Our starting design is a nanobody modelled against SH3 domain-binding glutamic acid-rich-like protein.

The target reads: MTVTLFYASVSGNQEVKKQQQRIMMVLDGCNIPYNLVDICQSNEDKELMRKLVGDSKALPPQICNGNDYCGDFKAFENAVEMETLKQFLKLQ

The nanobody reads: QLQLVESGGGLVQAGGSLRLSCTASGSTYYEGWFRQGPGKEREFVAYIFVDDGSTYYADSVKGRFTISRDNAKNTLYLQMNSLKSEDTAVYYCAAYGSRRTAQRVWGKGTRVTVSS

This is the structural model for those sequences.
């Protein structure tokens, strides 16, 4: 089972870009392996992200572990603050 | 297909400096350095985003190591100063390409030995 970050490499929203960078910084800093999937390069990957989230309007960033949805940026930051990151990522 | 080639490893005295290089064969989005010391798991060192130059460092190397990039040469650098024996490791370049890829691409590694 592998953590996946669905992200957008091209975004007109600077906040989304910073959110995506923040997730990467935290995961690498915690030595958590992950895949990085750019939904701008594949409509299939965008639709996969939305299917896993269960929301046809879902926007990146979104975090999954295999086929299990973990959460969005707000949920991720809450898990960091509460020191429950591995539980949030379904690594425990 | 993205390929990464590291160079610059070697033997250096504690307190000394060394500069590692990593040349990528294609476009990258996010590049970093990892290392694996004797009997340890591979650990994060530093990374850089190619598009805006944003950087991040592991706490153990902050203030001593500097990651940088020469975009014209498609080459990533790690400047290592004030080296300690605990910095002894095989250092790996890693990247995600600007093309769609599900997994991080790794170089073969370059060995750094810090003697006291």
């Amino acid at each position: 089972m592998t953590v996946t970050l669905f992200y957008a490499s091209v975004s007109g929203n600077q906040e989304v870009k910073k959110q995506q960078q923040r997730i990467m910084m935290v995961l690498d800093g915690c030595n958590i392996p992950y895949n990085l999937v750019d939904i701008c390069q594949s409509n299939e990957d965008k639709e996969l992200m939305r299917k896993l989230v269960g929301d046809s309007k879902a926007l990146p960033p979104q975090i999954c572990n295999g086929n299990d949805y973990c959460g969005d940026f707000k949920a991720f930051e809450n898990a960091v603050e509460m020191e429950t990151l591995k539980q949030f990522l379904k690594l425990q | 297909q993205l390929q990464l080639v590291e160079s610059g490893g070697g033997l250096v005295q504690a307190g000394g400096s060394l500069r590692l290089s990593c040349t990528a064969s294609g476009s990258t989005y996010y590049e970093g350095w990892f290392r694996q010391g004797p009997g340890k798991e591979r650990e994060f060192v530093a990374y850089i985003f190619v598009d805006d130059g944003s950087t991040y460092y592991a706490d153990s190397v902050k203030g001593r190591f500097t990651i940088s990039r020469d975009n014209a040469k498609n080459t990533l650098y790690l400047q290592m100063n004030s080296l300690k024996s605990e910095d002894t490791a095989v250092y790996y370049c890693a990247a995600y390409g600007s093309r769609r890829t599900a997994q991080r691409v790794w170089g073969k590694g370059t060995r750094v030995t810090v003697s006291s």

However plausible they seem, all structures and binding effects here are computed, not measured. Numbering runs sequentially along each chain, without an antibody scheme.

The binder's Y29, F44, Y47, F49 and Y56 cover a target helix bearing Q21, M24, M25 and D28, while its Y96 lies against the target's Y34 and L36. Binder residues D52, R100 and R104 form salt bridges with target residues K17, D45 and D28, respectively.

What does D51S/Q103R do to the interaction, given that the binder's D51 and Q103 only graze the target's K17 and N35? It is predicted to tighten it, and this candidate becomes the best design so far. S51 has no steady partner and R103 still only grazes N35. A new backbone hydrogen bond between binder S98 and target Q41 may help, but neither substitution can be singled out.

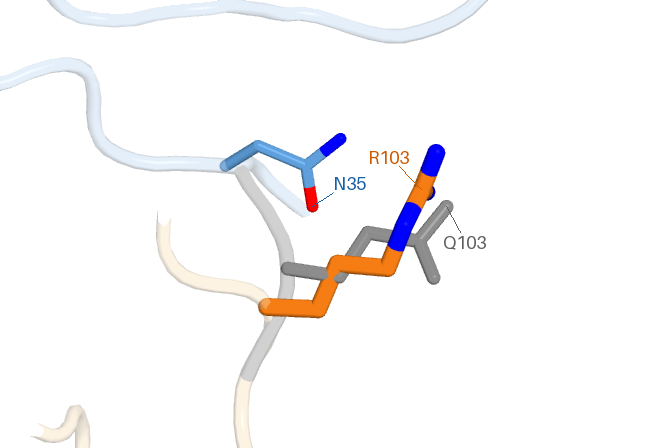
Q103R beside target N35, with the old side chain gray, the new one orange and target residues blue. These views use one predicted model apiece and draw its polar contacts as dashes; the text counts only contacts that most of the models share.

Does R100Y/R103Q weaken the interaction? Besides pairing with D45, the binder's R100 makes backbone hydrogen bonds with target D38 and Q41 and rests against Q41 and S42; R103 skims N35. Yes, predicted binding falls sharply, and we keep neither substitution. No reliable pose emerges. Since the starting design docks with Q103, losing R100 is the likelier cause.

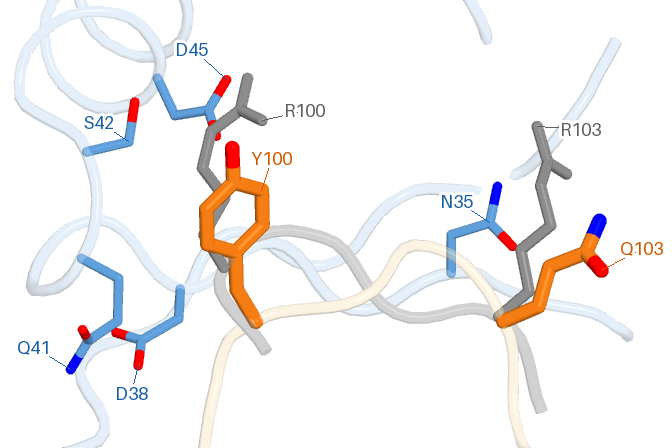
R100Y/R103Q with target N35, D38, Q41, S42 and D45.

Can you tell me whether Y30W/S98N damages the interface? Binder Y30 touches target M24 and hydrogen-bonds to D28, while S98 has its backbone bond to Q41. No, binding is predicted to benefit greatly, and we carry both forward. W30 keeps M24 without the D28 bond, N98 merely brushes Q41, and binder Y96 now reaches M24. Better packing around that methionine may outweigh the lost bonds.

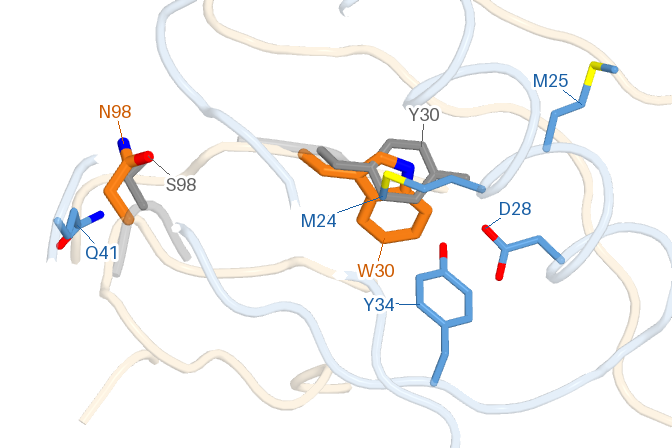
Y30W/S98N with target M24, M25, D28, Y34 and Q41.

Might Y96R/R103Q make this a weaker binder? Y96 lies against the target's M24, Y34 and L36 and bonds to the Y34 backbone; R103 hardly meets N35. Yes, a far weaker one in prediction, so we set it aside. It cannot be placed with confidence, plausibly because a charged arginine suits this hydrophobic patch poorly.

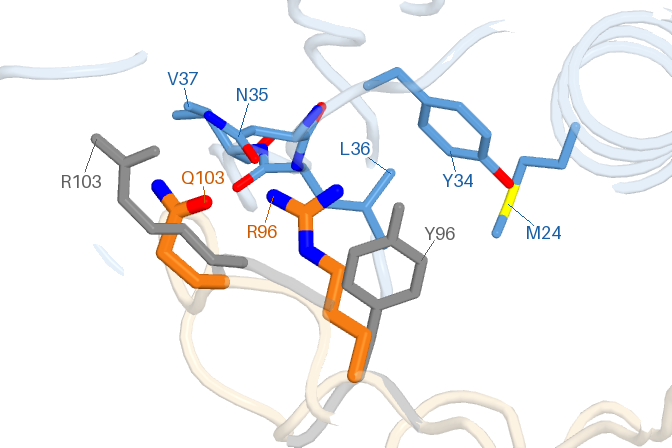
Y96R/R103Q laid onto the earlier pose, with target M24, Y34, N35 and L36.

Where would you sort D52Y, which replaces an aspartate hydrogen-bonded to target Q21: stronger, weaker or no change? Weaker, by prediction, so D52 stays. The tyrosine leans on target K17 instead, which seems a poor exchange for a hydrogen bond and a negative charge near that lysine.

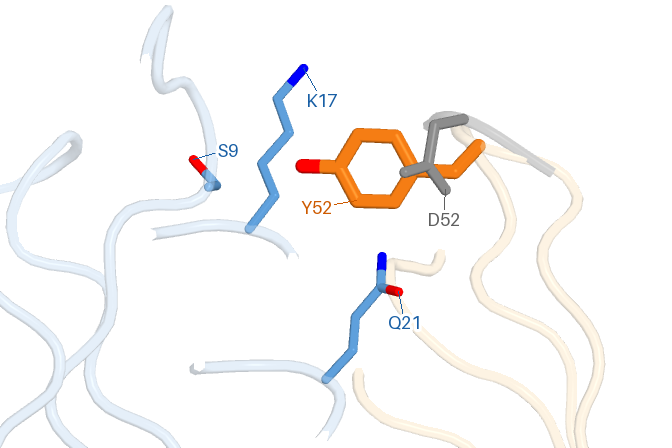
D52Y with target S9, K17 and Q21.

What does Y96F/R103S do, changing both the tyrosine that sits on target M24, Y34 and L36 and the arginine that skims N35? It tightens the modelled interaction, giving a new best design so far. F96 stays against Y34 and L36 but has no hydroxyl for the Y34 backbone, while S103 hydrogen-bonds to N35. The ring alone appears sufficient, and the short serine may fit the target's strand better.

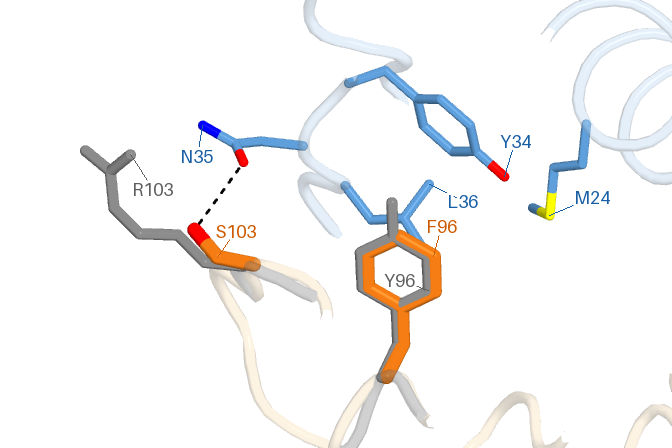
Y96F/R103S with target M24, Y34, N35 and L36.

Does Y29F/Y56I weaken the interaction, when binder Y29 nestles against target Y7, M24 and L36, and Y56 against M25? Yes, greatly in the prediction, and both tyrosines stay. F29 trades M24 for target S9, I56 still meets M25, and binder Y47 moves its hydrogen bond from the M25 backbone to D28. These modest shifts do not readily explain so large a loss.

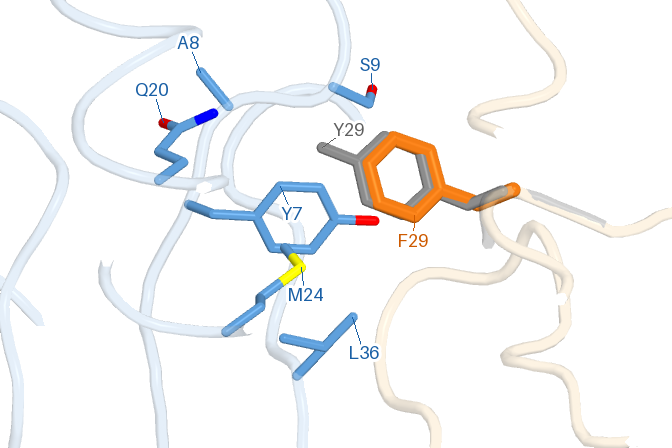
Y29F with target Y7, S9, M24 and L36.

Could you say whether F49Y/R100N damages the interface? Binder F49 covers target Q21 and M24, and R100 holds D38, Q41, S42 and D45. Yes, binding is expected to suffer badly, so we drop the pair. There is no dependable pose to inspect, but asparagine cannot form a salt bridge, and the added hydroxyl may crowd the helix.

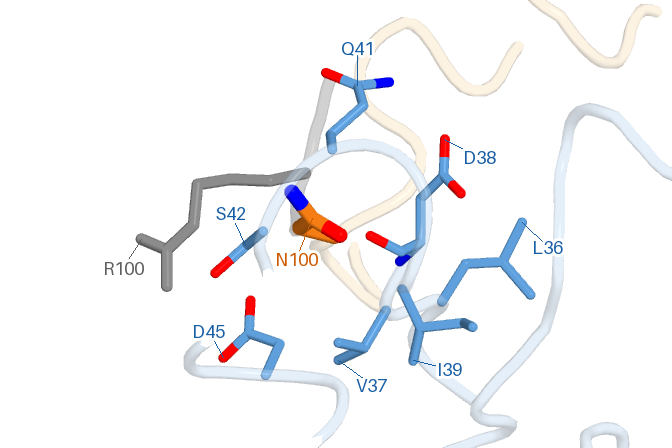
R100N laid onto the earlier pose, with target D38, Q41, S42 and D45.

Would W30A, removing the binder's large ring from target M24, make a weaker binder? Not weaker; predicted to be stronger, in fact, and it becomes the best design so far. A30 scarcely reaches M24, but binder F44 gains contact with target M25, and Y47 switches its hydrogen bond from the M25 backbone to D28. Freeing space may let the neighbouring rings settle onto the helix.

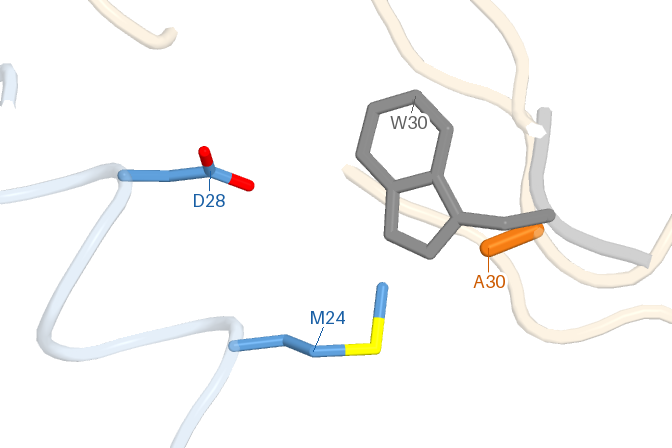
W30A with target M24 and D28.

Which bin takes Y29F/F96L: stronger, weaker or unchanged? Both original binder rings touch target M24 and L36, with Y29 also on Y7 and F96 on Y34. Much weaker, as computed, and we keep neither change. No convincing pose is found. Y29F has now appeared in two poor pairs, hinting that its hydroxyl matters, though leucine may also cover the patch less well than a ring.

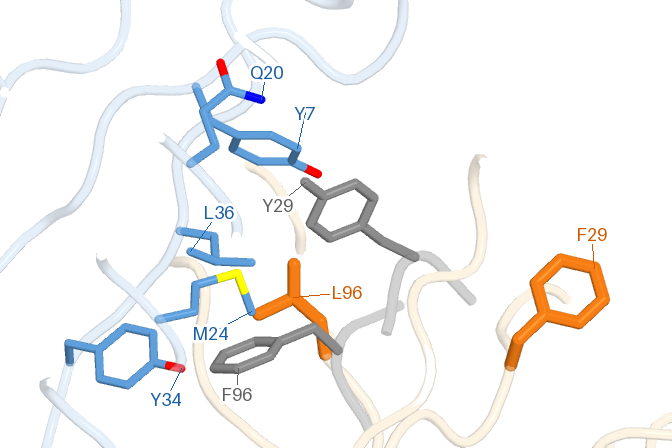
Y29F/F96L laid onto the earlier pose, with target Y7, M24, Y34 and L36.

What happens to the interaction with Y56T/R99D? Binder Y56 spans target Q21 and M25, hydrogen-bonding to the former, and R99 has a backbone bond to Q41. The predicted interaction loosens severely, so the candidate is dropped. Its placement is uncertain; threonine may be too short, and aspartate may be unwelcome near the target's acidic D38 and D45.

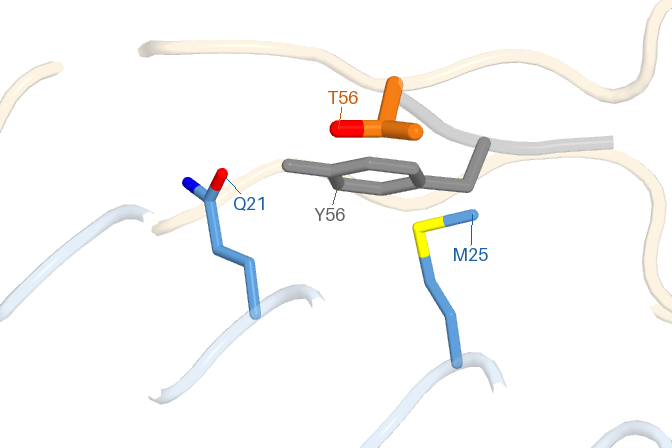
Y56T with target Q21 and M25.

Does Y29P/R99K weaken binding, replacing the ring on target Y7, M24 and L36 and the arginine bonded to Q41? Yes, the computed loss is large, and we leave both behind. Without a trustworthy pose we can only infer why: lysine preserves the charge, whereas proline removes the aromatic surface and constrains the loop.

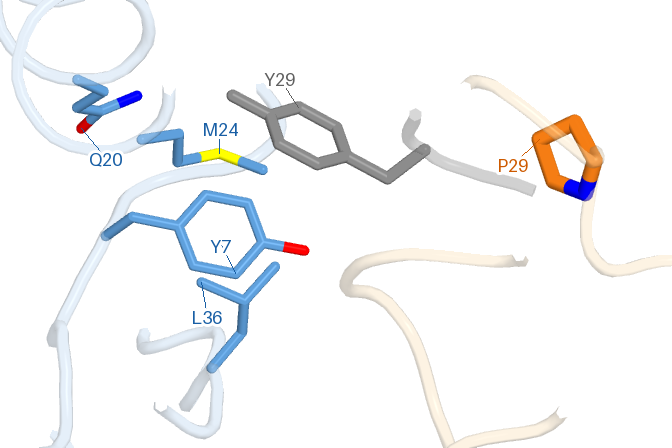
Y29P laid onto the earlier pose, with target Y7, Q20, M24 and L36.

Can you judge whether R100H/R104Y damages the interface? These binder arginines pair with target D45 and D28, and R104 also hydrogen-bonds to Y34. Yes, predicted binding suffers heavily, and the arginines remain. The candidate finds no clear seat, probably because neither replacement supplies a dependable positive charge, though their shares cannot be separated.

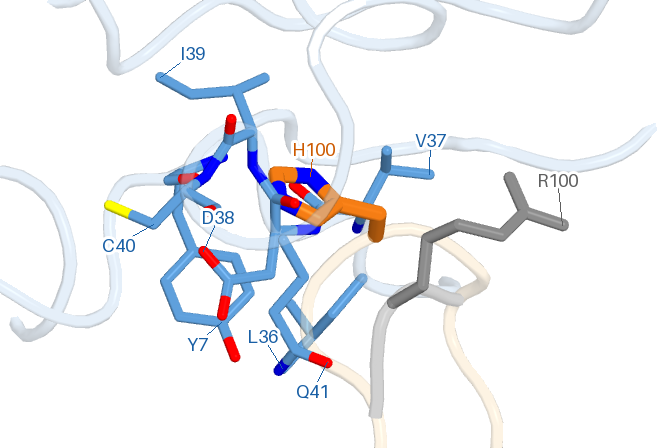
R100H laid onto the earlier pose, with target L36, V37, D38 and Q41.

I wonder, does F96Y/S103Q make a weaker binder? F96 rests on target M24, Y34 and L36, and S103 bonds to N35. Yes, it is predicted to be weaker and is not kept. Y96 regains its bond to the Y34 backbone, but Q103 only presses against N35, and binder R104 loses its bond to Y34. The restored bond apparently fails to cover those losses.

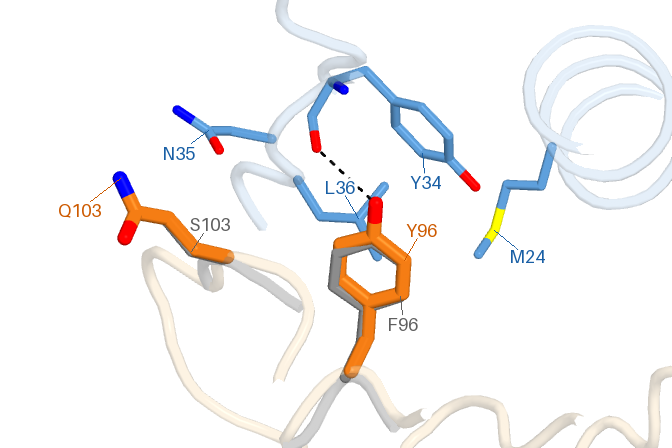
F96Y/S103Q with target M24, Y34, N35 and L36.

Is F96Y/A102L stronger, weaker or the same? It changes that same ring and a binder alanine joined backbone to backbone with target L36. Far weaker in the model, so we pass over it. Y96 again bonds to Y34, but L102 loses the backbone bond and only brushes N35 and L36. Its bulk may hold the loop off the strand.

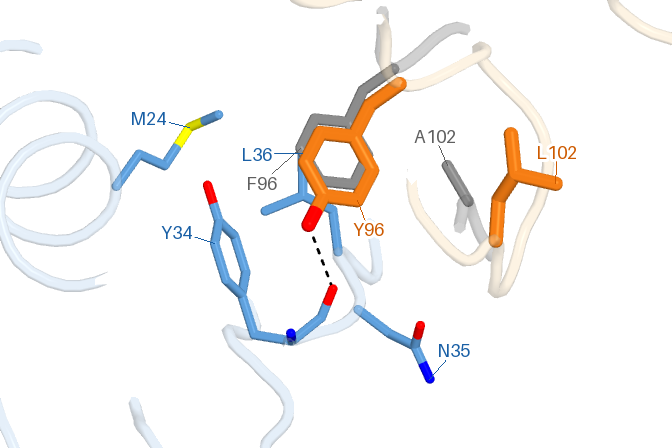
F96Y/A102L with target M24, Y34, N35 and L36.

What does F49L/T101S do, given that binder F49 sits on target Q21 and M24, while T101 lightly touches L36, V37 and D45? It is predicted to loosen the interaction greatly, and neither substitution is kept. No pose is secure. Since T101 touches so little, losing the ring seems the likelier cause, although threonine could help shape the loop.

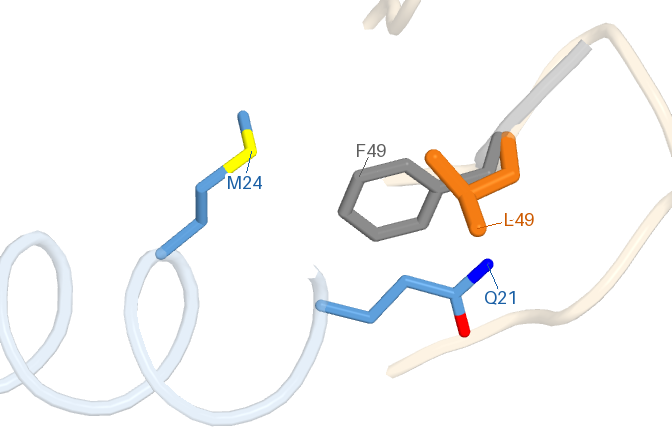
F49L laid onto the earlier pose, with target Q21 and M24.

Does R100T weaken the interaction, changing only the binder residue that meets target D38, Q41, S42 and D45? Yes, predicted binding drops steeply, and R100 stays. The pose is unresolved, but here the loss belongs to one position. Like tyrosine, asparagine and histidine, threonine lacks arginine's combination of reach and charge, which D45 probably rewards.

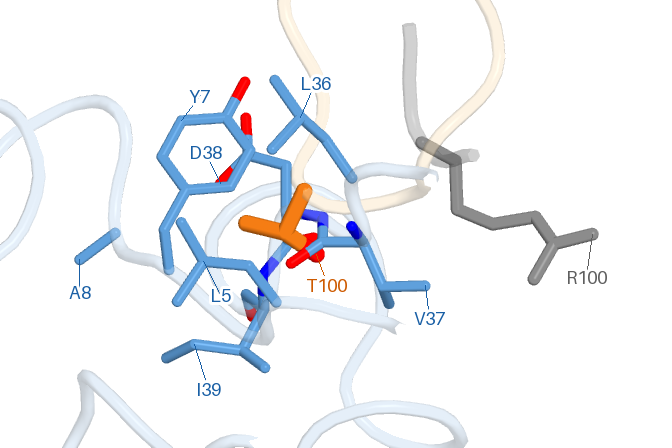
R100T laid onto the earlier pose, with target Y7, L36, V37 and D38.

The best design overall is the candidate that introduced W30A. It differs from the start by Y30A/D51S/Y96F/S98N/Q103S and is predicted to bind far better, with a confidently modelled interface.

Its sequence reads: QLQLVESGGGLVQAGGSLRLSCTASGSTYAEGWFRQGPGKEREFVAYIFVSDGSTYYADSVKGRFTISRDNAKNTLYLQMNSLKSEDTAVYYCAAFGNRRTASRVWGKGTRVTVSS

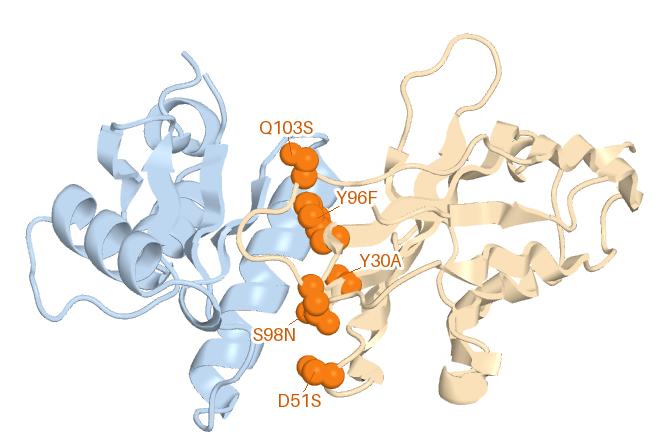
The final complex, with the target pale blue, the binder pale orange and side chains that differ from the start as orange spheres.

So what does this target want from a binder? The predictions favor aromatic cover for its M24, M25, Y34 and L36, supplied by the binder's Y29, F44, Y47, F49, Y56 and F96, with alanine preferred to tryptophan at position 30. They favor arginines at binder positions 100 and 104 for target D45 and D28, aspartate at 52 for Q21, and small residues, A102 and S103, along the strand at L36 and N35.

They argue most directly against replacing the binder's R100 or putting tyrosine at 52. On the less certain evidence of paired substitutions, they also discourage altering Y29, giving up the rings at 49, 56 or 96, and adding bulk at 102.